The starting design is an 84-residue minibinder that lays two helices along a largely helical site on a phasin protein from Thermodesulfobacteriota. All structures and binding outcomes described here are computed predictions, and none comes from an experiment.

Target sequence: METTAKAAKQMVGFQKTVFENSFNTMNVVQDQTENMLNNFIGKMPWVTEDGKKQIDETFAYTKKFRNDFKKAIDEGYTQFEKIFDQK

Starting design: SLKDILAKSFKEGELKALKGYIEDEIEYLEDLEKELAGDGEIVAEIRSLISLLESAVSDIESVIAKFEAVKQAAIEEYIEELNN

Predicted structure:
């Protein structure tokens, strides 16, 4: 009874830790990809303004999406932890 | 109830969503590697980033498998209680 609840709480905590580490890795990769593409474009003076704008818009969308995704997930974990901490 | 136990495991869905997101990012980087194949430094960097994401996918898969085992054990206990 208490052991089952303790095990479930530890499992959710472990899931959250793996989620956060994996999500941070993805953020780092996405940021590095943007930096790498910006440097690559800087070597190609014939790249059009539209091409640069599309790259900028893609990564702006990426950053907005990942922030919204993380916020929704954090709210879900917080609600679950509140249910457990009630008892 | 069994439905309540399955609902309490909804965090598995979030991990699966993140796994899918990371797998889409790997595919994007693989395509980018092909597009930029003429630059050895960029290709090496892309491969390093893919390796990081593959490790993250592996970690997520391991946690999902452990969570499924715990969920299955809880379902089996509940069914046993109903039979008693």
């Amino acid at each position: 009874m208490e052991t089952t609840a303790k095990a479930a709480k530890q499992m959710v905590g472990f899931q959250k830790t793996v989620f956060e580490n994996s999500f941070n890795t993805m953020n780092v990769v996405q940021d590095q990809t943007e930096n790498m593409l910006n440097n690559f474009i800087g070597k190609m003076p014939w790249v059009t303004e539209d091409g640069k704008k599309q790259i900028d818009e893609t990564f702006a969308y990426t950053k907005k999406f990942r922030n919204d995704f993380k916020k929704a997930i954090d709210e879900g974990y917080t609600q679950f932890e509140k249910i457990f901490d009630q008892k | 109830s069994l439905k309540d136990i399955l609902a309490k495991s909804f965090k598995e869905g979030e991990l699966k969503a993140l796994k899918g997101y990371i797998e889409d990012e790997i595919e994007y980087l693989e395509d980018l590697e092909k597009e930029l194949a003429g630059d050895g430094e960029i290709v090496a960097e892309i491969r390093s980033l893919i390796s990081l994401l593959e490790s993250a996918v592996s970690d997520i898969e391991s946690v999902i498998a452990k969570f499924e085992a715990v969920k299955q054990a809880a379902i089996e206990e509940y069914i046993e209680e109903l039979n008693n």

On the binder's first helix, Leu18 sits among target Phe19, Ser22, Phe23, Met26 and Phe69, while binder Tyr21 and Glu25 meet target Gln30. The second helix runs hydrophobic side chains along the target from Phe40 back to Met11. This design is the initial running best, and each mutant is made from the running best and compared with it.

E25D, in the first helix, is predicted to be severely damaging. Binder Glu25 rests against target Gln30, whereas the Asp25 mutant cannot be placed reliably on the target. Aspartate keeps the charge but is one methylene shorter, which suggests that reach matters here.

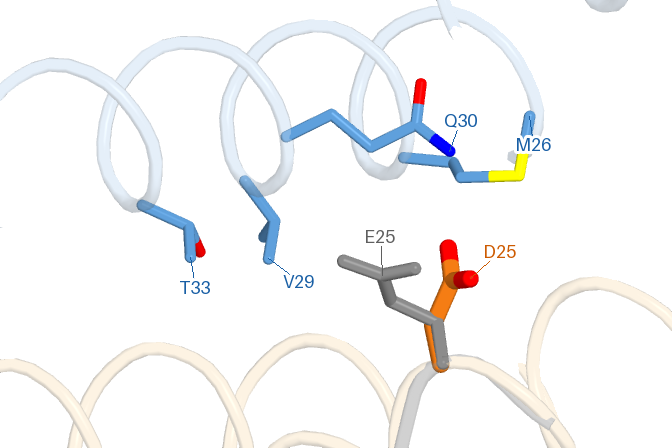
E25D is overlaid on the earlier pose, with the old side chain in gray, the new one in orange, and target Met26, Val29, Gln30 and Thr33 in blue. Here and below, any dashes link polar atoms that lie close in one sampled model; only those that persist from model to model count as bonds in the text.

Y28L is predicted to be tolerated, and the running best stays unchanged. Binder Tyr28 only grazes target Thr33, Leu37 and Phe59, and leucine makes no lasting contact, so the ring appears to contribute little.

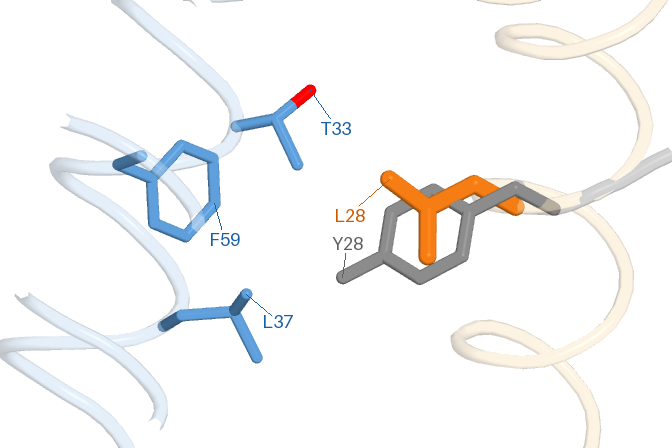
Y28L is shown with target Thr33, Leu37 and Phe59.

The prediction for L15N is advantageous, making this mutant the running best. On the first helix, Leu15 lies against target Gln15 and Phe19, which the polar asparagine merely brushes. The lighter contact does not explain the gain.

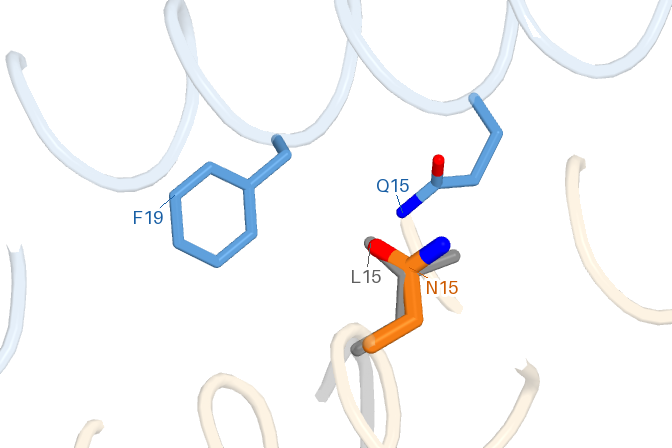
L15N is shown beside target Gln15 and Phe19.

A17I is predicted to be damaging. Both side chains touch target Phe69, but with isoleucine, binder Tyr21 loses its contacts with target Arg66 and Phe69, although binder Lys11 gains target Phe80. The larger, branched residue may crowd the tyrosine one helical turn away.

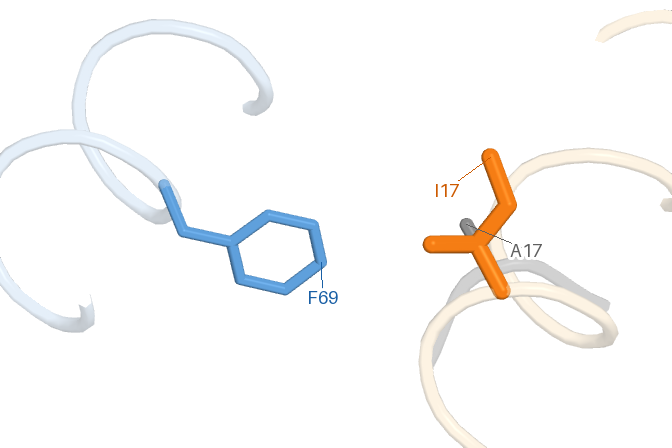
A17I is shown against target Phe69.

Together, N15L, Y21W and Y28N are predicted to be damaging. Binder Leu15 regains its packing on target Gln15 and Phe19, and binder Asn28 finds no stable partner. Tryptophan at position 21 keeps target Met26, Phe65 and Arg66 but gives up Phe69 and the tyrosine's hydrogen bond to Gln30. Binder Glu25 also parts from that glutamine. Losing these polar contacts is a plausible cause, though no single mutation can be blamed.

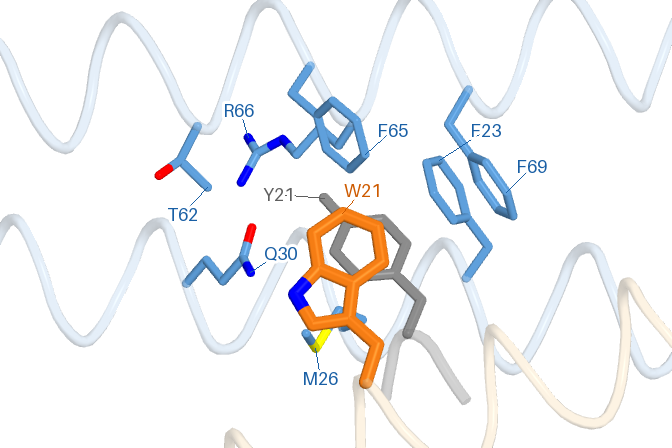
Y21W is shown among target Phe23, Met26, Gln30, Phe65, Arg66 and Phe69.

For N15W, the predicted effect is strongly damaging. Binder Asn15 lightly touches target Gln15 and Phe19, and with tryptophan no dependable binding arrangement emerges. Since leucine and asparagine both fit, the indole is probably too bulky.

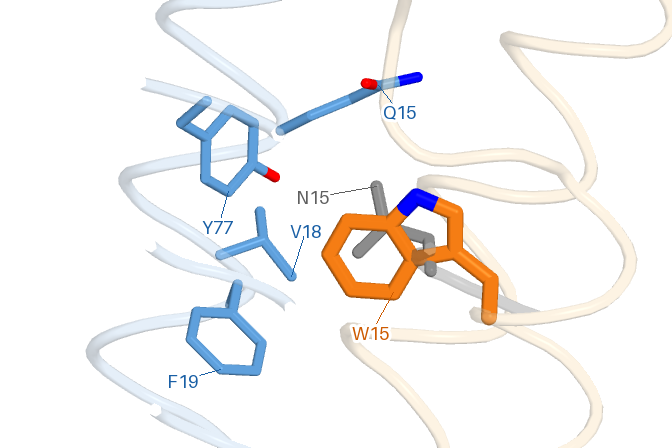
N15W is shown with target Gln15, Val18, Phe19 and Tyr77.

L18H is also predicted to be damaging. Histidine retains the leucine's contacts with target Phe19, Ser22, Phe23 and Phe69, but both it and binder Ile22 lose target Met26. A flat, polar ring likely suits this mostly hydrophobic pocket less well than leucine does.

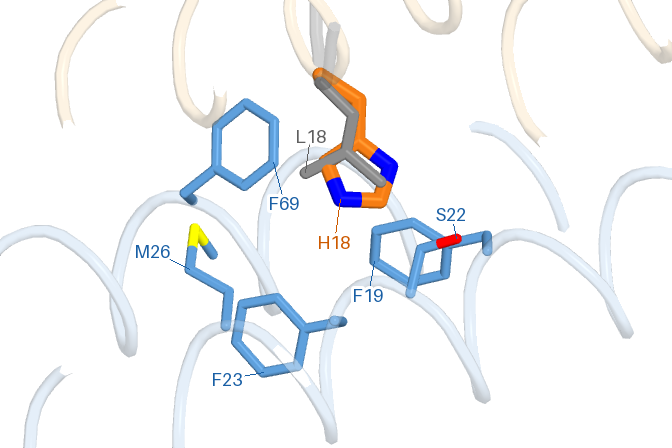
L18H is shown among target Phe19, Ser22, Phe23, Met26 and Phe69.

V63T, in the second helix, is predicted to be advantageous and is carried forward with Asn15. In the running best, valine contacts target Gln15 and Val18, while threonine contacts Phe14 and Gln15. Its similar shape and added hydroxyl may suit a spot beside a glutamine, although no new hydrogen bond appears.

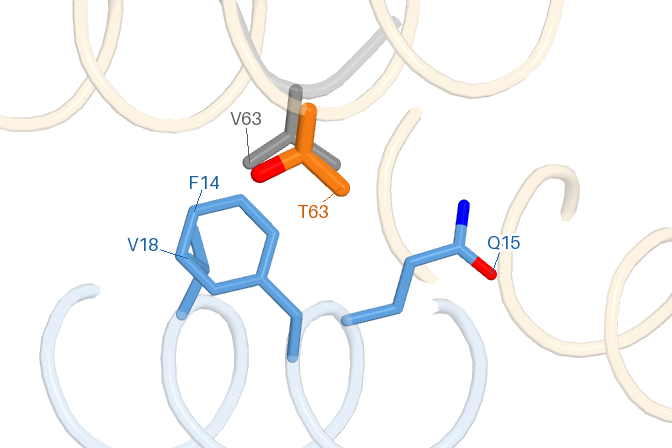
V63T is shown with target Phe14, Gln15 and Val18.

E14N is predicted to be advantageous and joins the running best. On the first helix, asparagine preserves the glutamate's packing against target Phe19 and Ile73 and adds a hydrogen bond to target Tyr77. That bond, and the removal of a charge beside hydrophobic residues, could account for the gain.

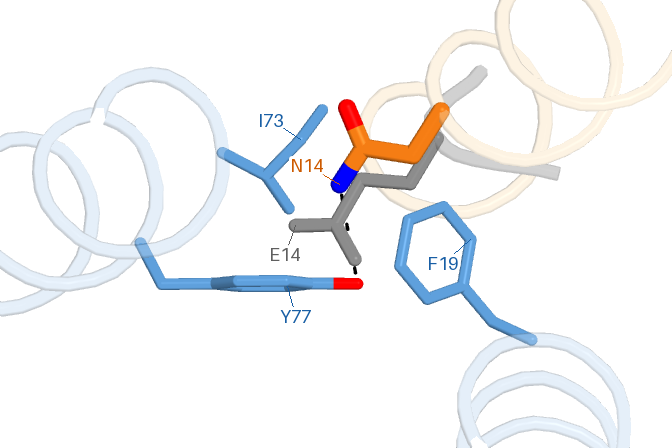
E14N is shown with target Phe19, Ile73 and Tyr77.

A damaging effect is predicted for E12I. Either side chain only skims target Gln15, so the local contacts offer no explanation. Nearer the binder's N-terminus, Lys3 and Leu6 lose target Phe84 and Lys8 loses target Val12, which may outweigh a new contact between binder Val70 and target Met11.

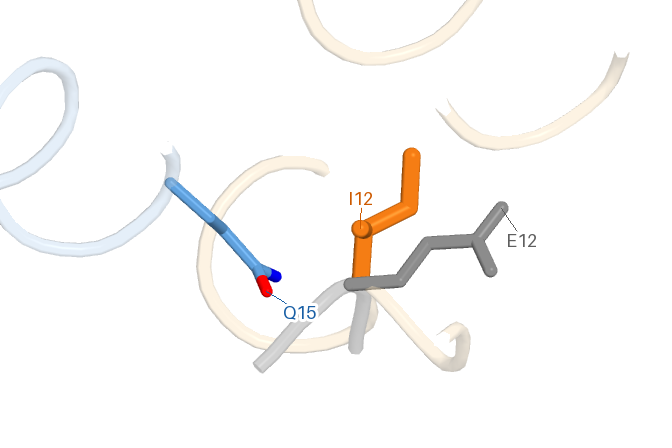
E12I is shown near target Gln15.

The pair L18M and L32Y is predicted to be severely damaging. Binder Met18 adds target Met26 to the leucine's pocket contacts, and binder Tyr32 reaches target Thr33 as well as the original Leu37. However, the binder shifts, and its Lys3, Leu6 and Ala7 come away from the target's Phe80 and Phe84 patch. The added local contacts seem to come at the expense of overall fit, though the two mutations cannot be judged separately.

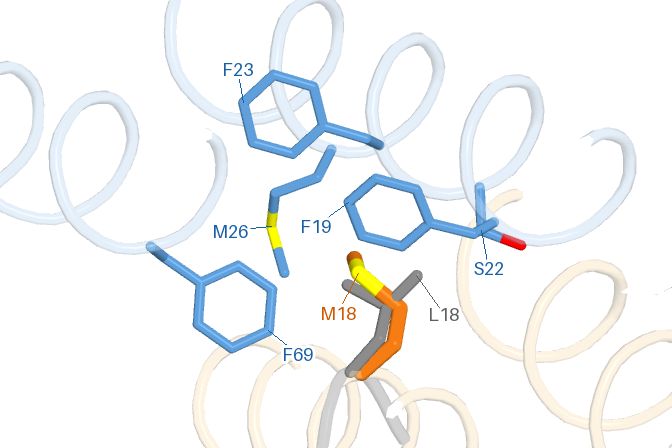
L18M is shown among target Phe19, Ser22, Phe23, Met26 and Phe69.

L49F is predicted to be highly damaging. Leu49, on the second helix, nestles against target Val29 and Gln32, while the phenylalanine mutant yields no trustworthy model of the complex. The helices probably lie too close here to admit a rigid aromatic ring.

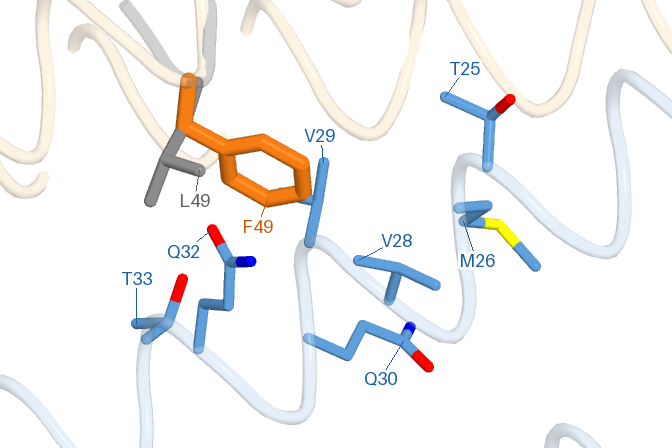
L49F is overlaid on the earlier pose, near target Thr25, Val28, Val29, Gln32 and Thr33.

One turn along, L52K is predicted to be tolerated, with no real change, and is not kept. Lysine touches target Val29 as leucine does, presumably through its hydrocarbon stem, leaving the charged tip free to face solvent.

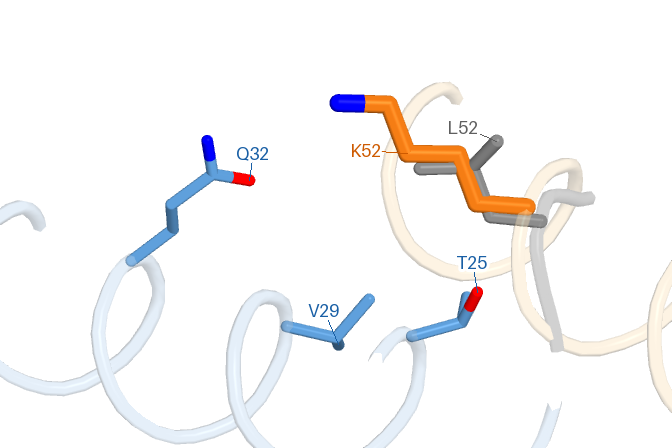
L52K is shown with target Thr25, Val29 and Gln32.

K8L with K11A is predicted to be advantageous, and both are carried forward. Binder Leu8 keeps the lysine's contacts with target Ala8 and Val12 and adds Met11. Binder Ala11 meets target Gln15 in place of Val12 and Tyr77. Elsewhere, binder Tyr21 gains a hydrogen bond to the backbone of target Arg66, and binder Val70 reaches target Ala7. Leucine plausibly matches its nonpolar patch better than lysine, but the credit belongs to the pair.

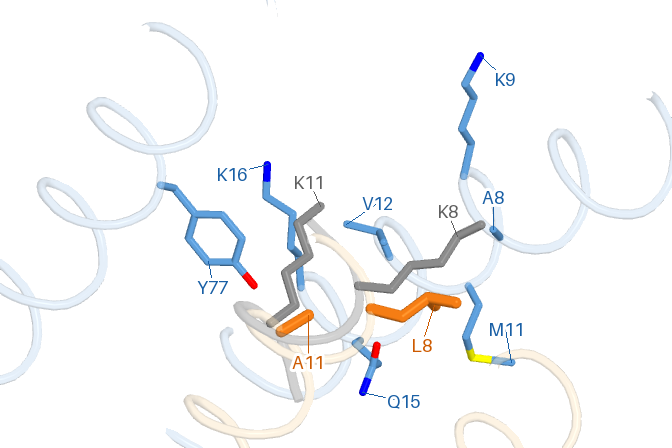
K8L and K11A are shown with target Ala8, Met11, Val12, Gln15 and Tyr77.

Combining D4W and I22G is predicted to be strongly damaging. Tryptophan extends the aspartate's contacts with target Ala5 and Ala8 to Lys9 and Phe84. Binder Ile22 lies against target Ser22 and Met26, whereas glycine scarcely reaches Met26. Binder Leu18 also trades target Phe69 for Met26, and binder Tyr21 loses its bond to the target backbone. Glycine removes packing and tends to destabilize helices, making it a likely cause, but it is not tested alone.

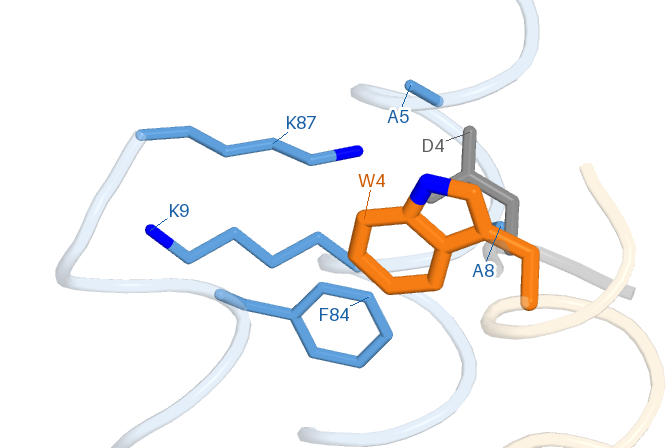
D4W is shown with target Ala5, Ala8, Lys9, Phe84 and Lys87.

The mutant carrying A11G, N15L and F67A is predicted to be advantageous and becomes the running best. Where binder Ala11 rests on target Gln15, glycine only brushes Gln15 and Tyr77. Binder Leu15 exchanges the asparagine's hydrogen bond to the backbone of target Gln15 for packing on that residue, and keeps target Phe19. Binder Ala67 retains the phenylalanine's contacts with target Met11 and Gln15. In addition, binder Asp4 forms a salt bridge with target Lys9, and the backbone of binder Leu8 hydrogen-bonds to target Gln15. Smaller side chains may let the helices settle closer, but the individual effects, including that of restoring Leu15, are unresolved.

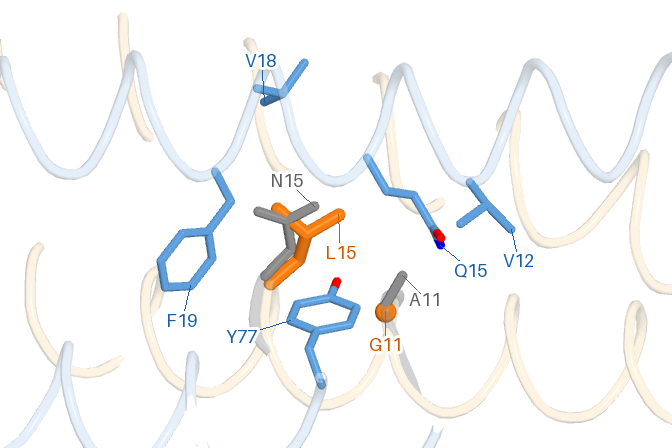
N15L and A11G are shown with target Val12, Gln15, Val18, Phe19 and Tyr77.

This mutant is the best design overall. It differs from the start by K8L, K11G, E14N, V63T and F67A, and is predicted to bind far better, through a confidently modelled interface.

Final design: SLKDILALSFGEGNLKALKGYIEDEIEYLEDLEKELAGDGEIVAEIRSLISLLESAVSDIESTIAKAEAVKQAAIEEYIEELNN

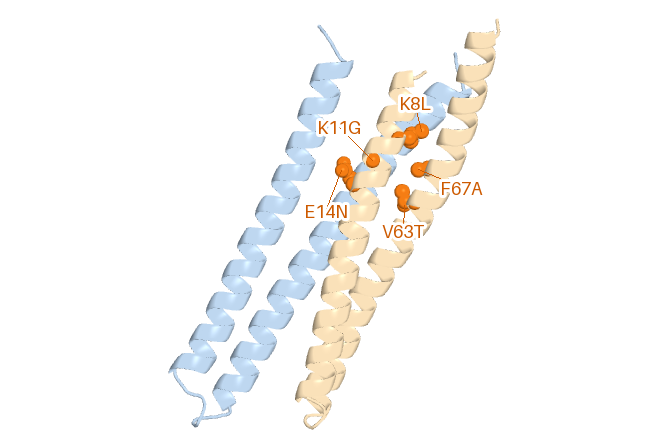
The final complex is shown with the target in pale blue, the binder in pale orange, and side chains that differ from the start as orange spheres.

For this target, the predictions favor a long hydrophobic face with closely fitted side chains. At its centre, binder Leu18 fills the pocket of target Phe19, Phe23 and Phe69, flanked by a small Ala17 and an aliphatic Ile22. Binder Tyr21 supplies a ring and a hydrogen bond, and Glu25 has the length to reach target Gln30. On the second helix, leucine is favored at position 49, while 52 also accepts lysine. Toward the target's N-terminus, the favored binder has neutral polar residues at 14 and 63, and combines leucine at 8 with small residues at 11 and 67. Position 15 takes asparagine or leucine, perhaps depending on its neighbours. The predictions argue against aromatic bulk at 15 or 49, histidine at 18, isoleucine at 12 or 17 and a shorter acid at 25. Trp21, Met18 with Tyr32, and Trp4 with Gly22 also warrant caution, though the evidence comes only from combined mutations.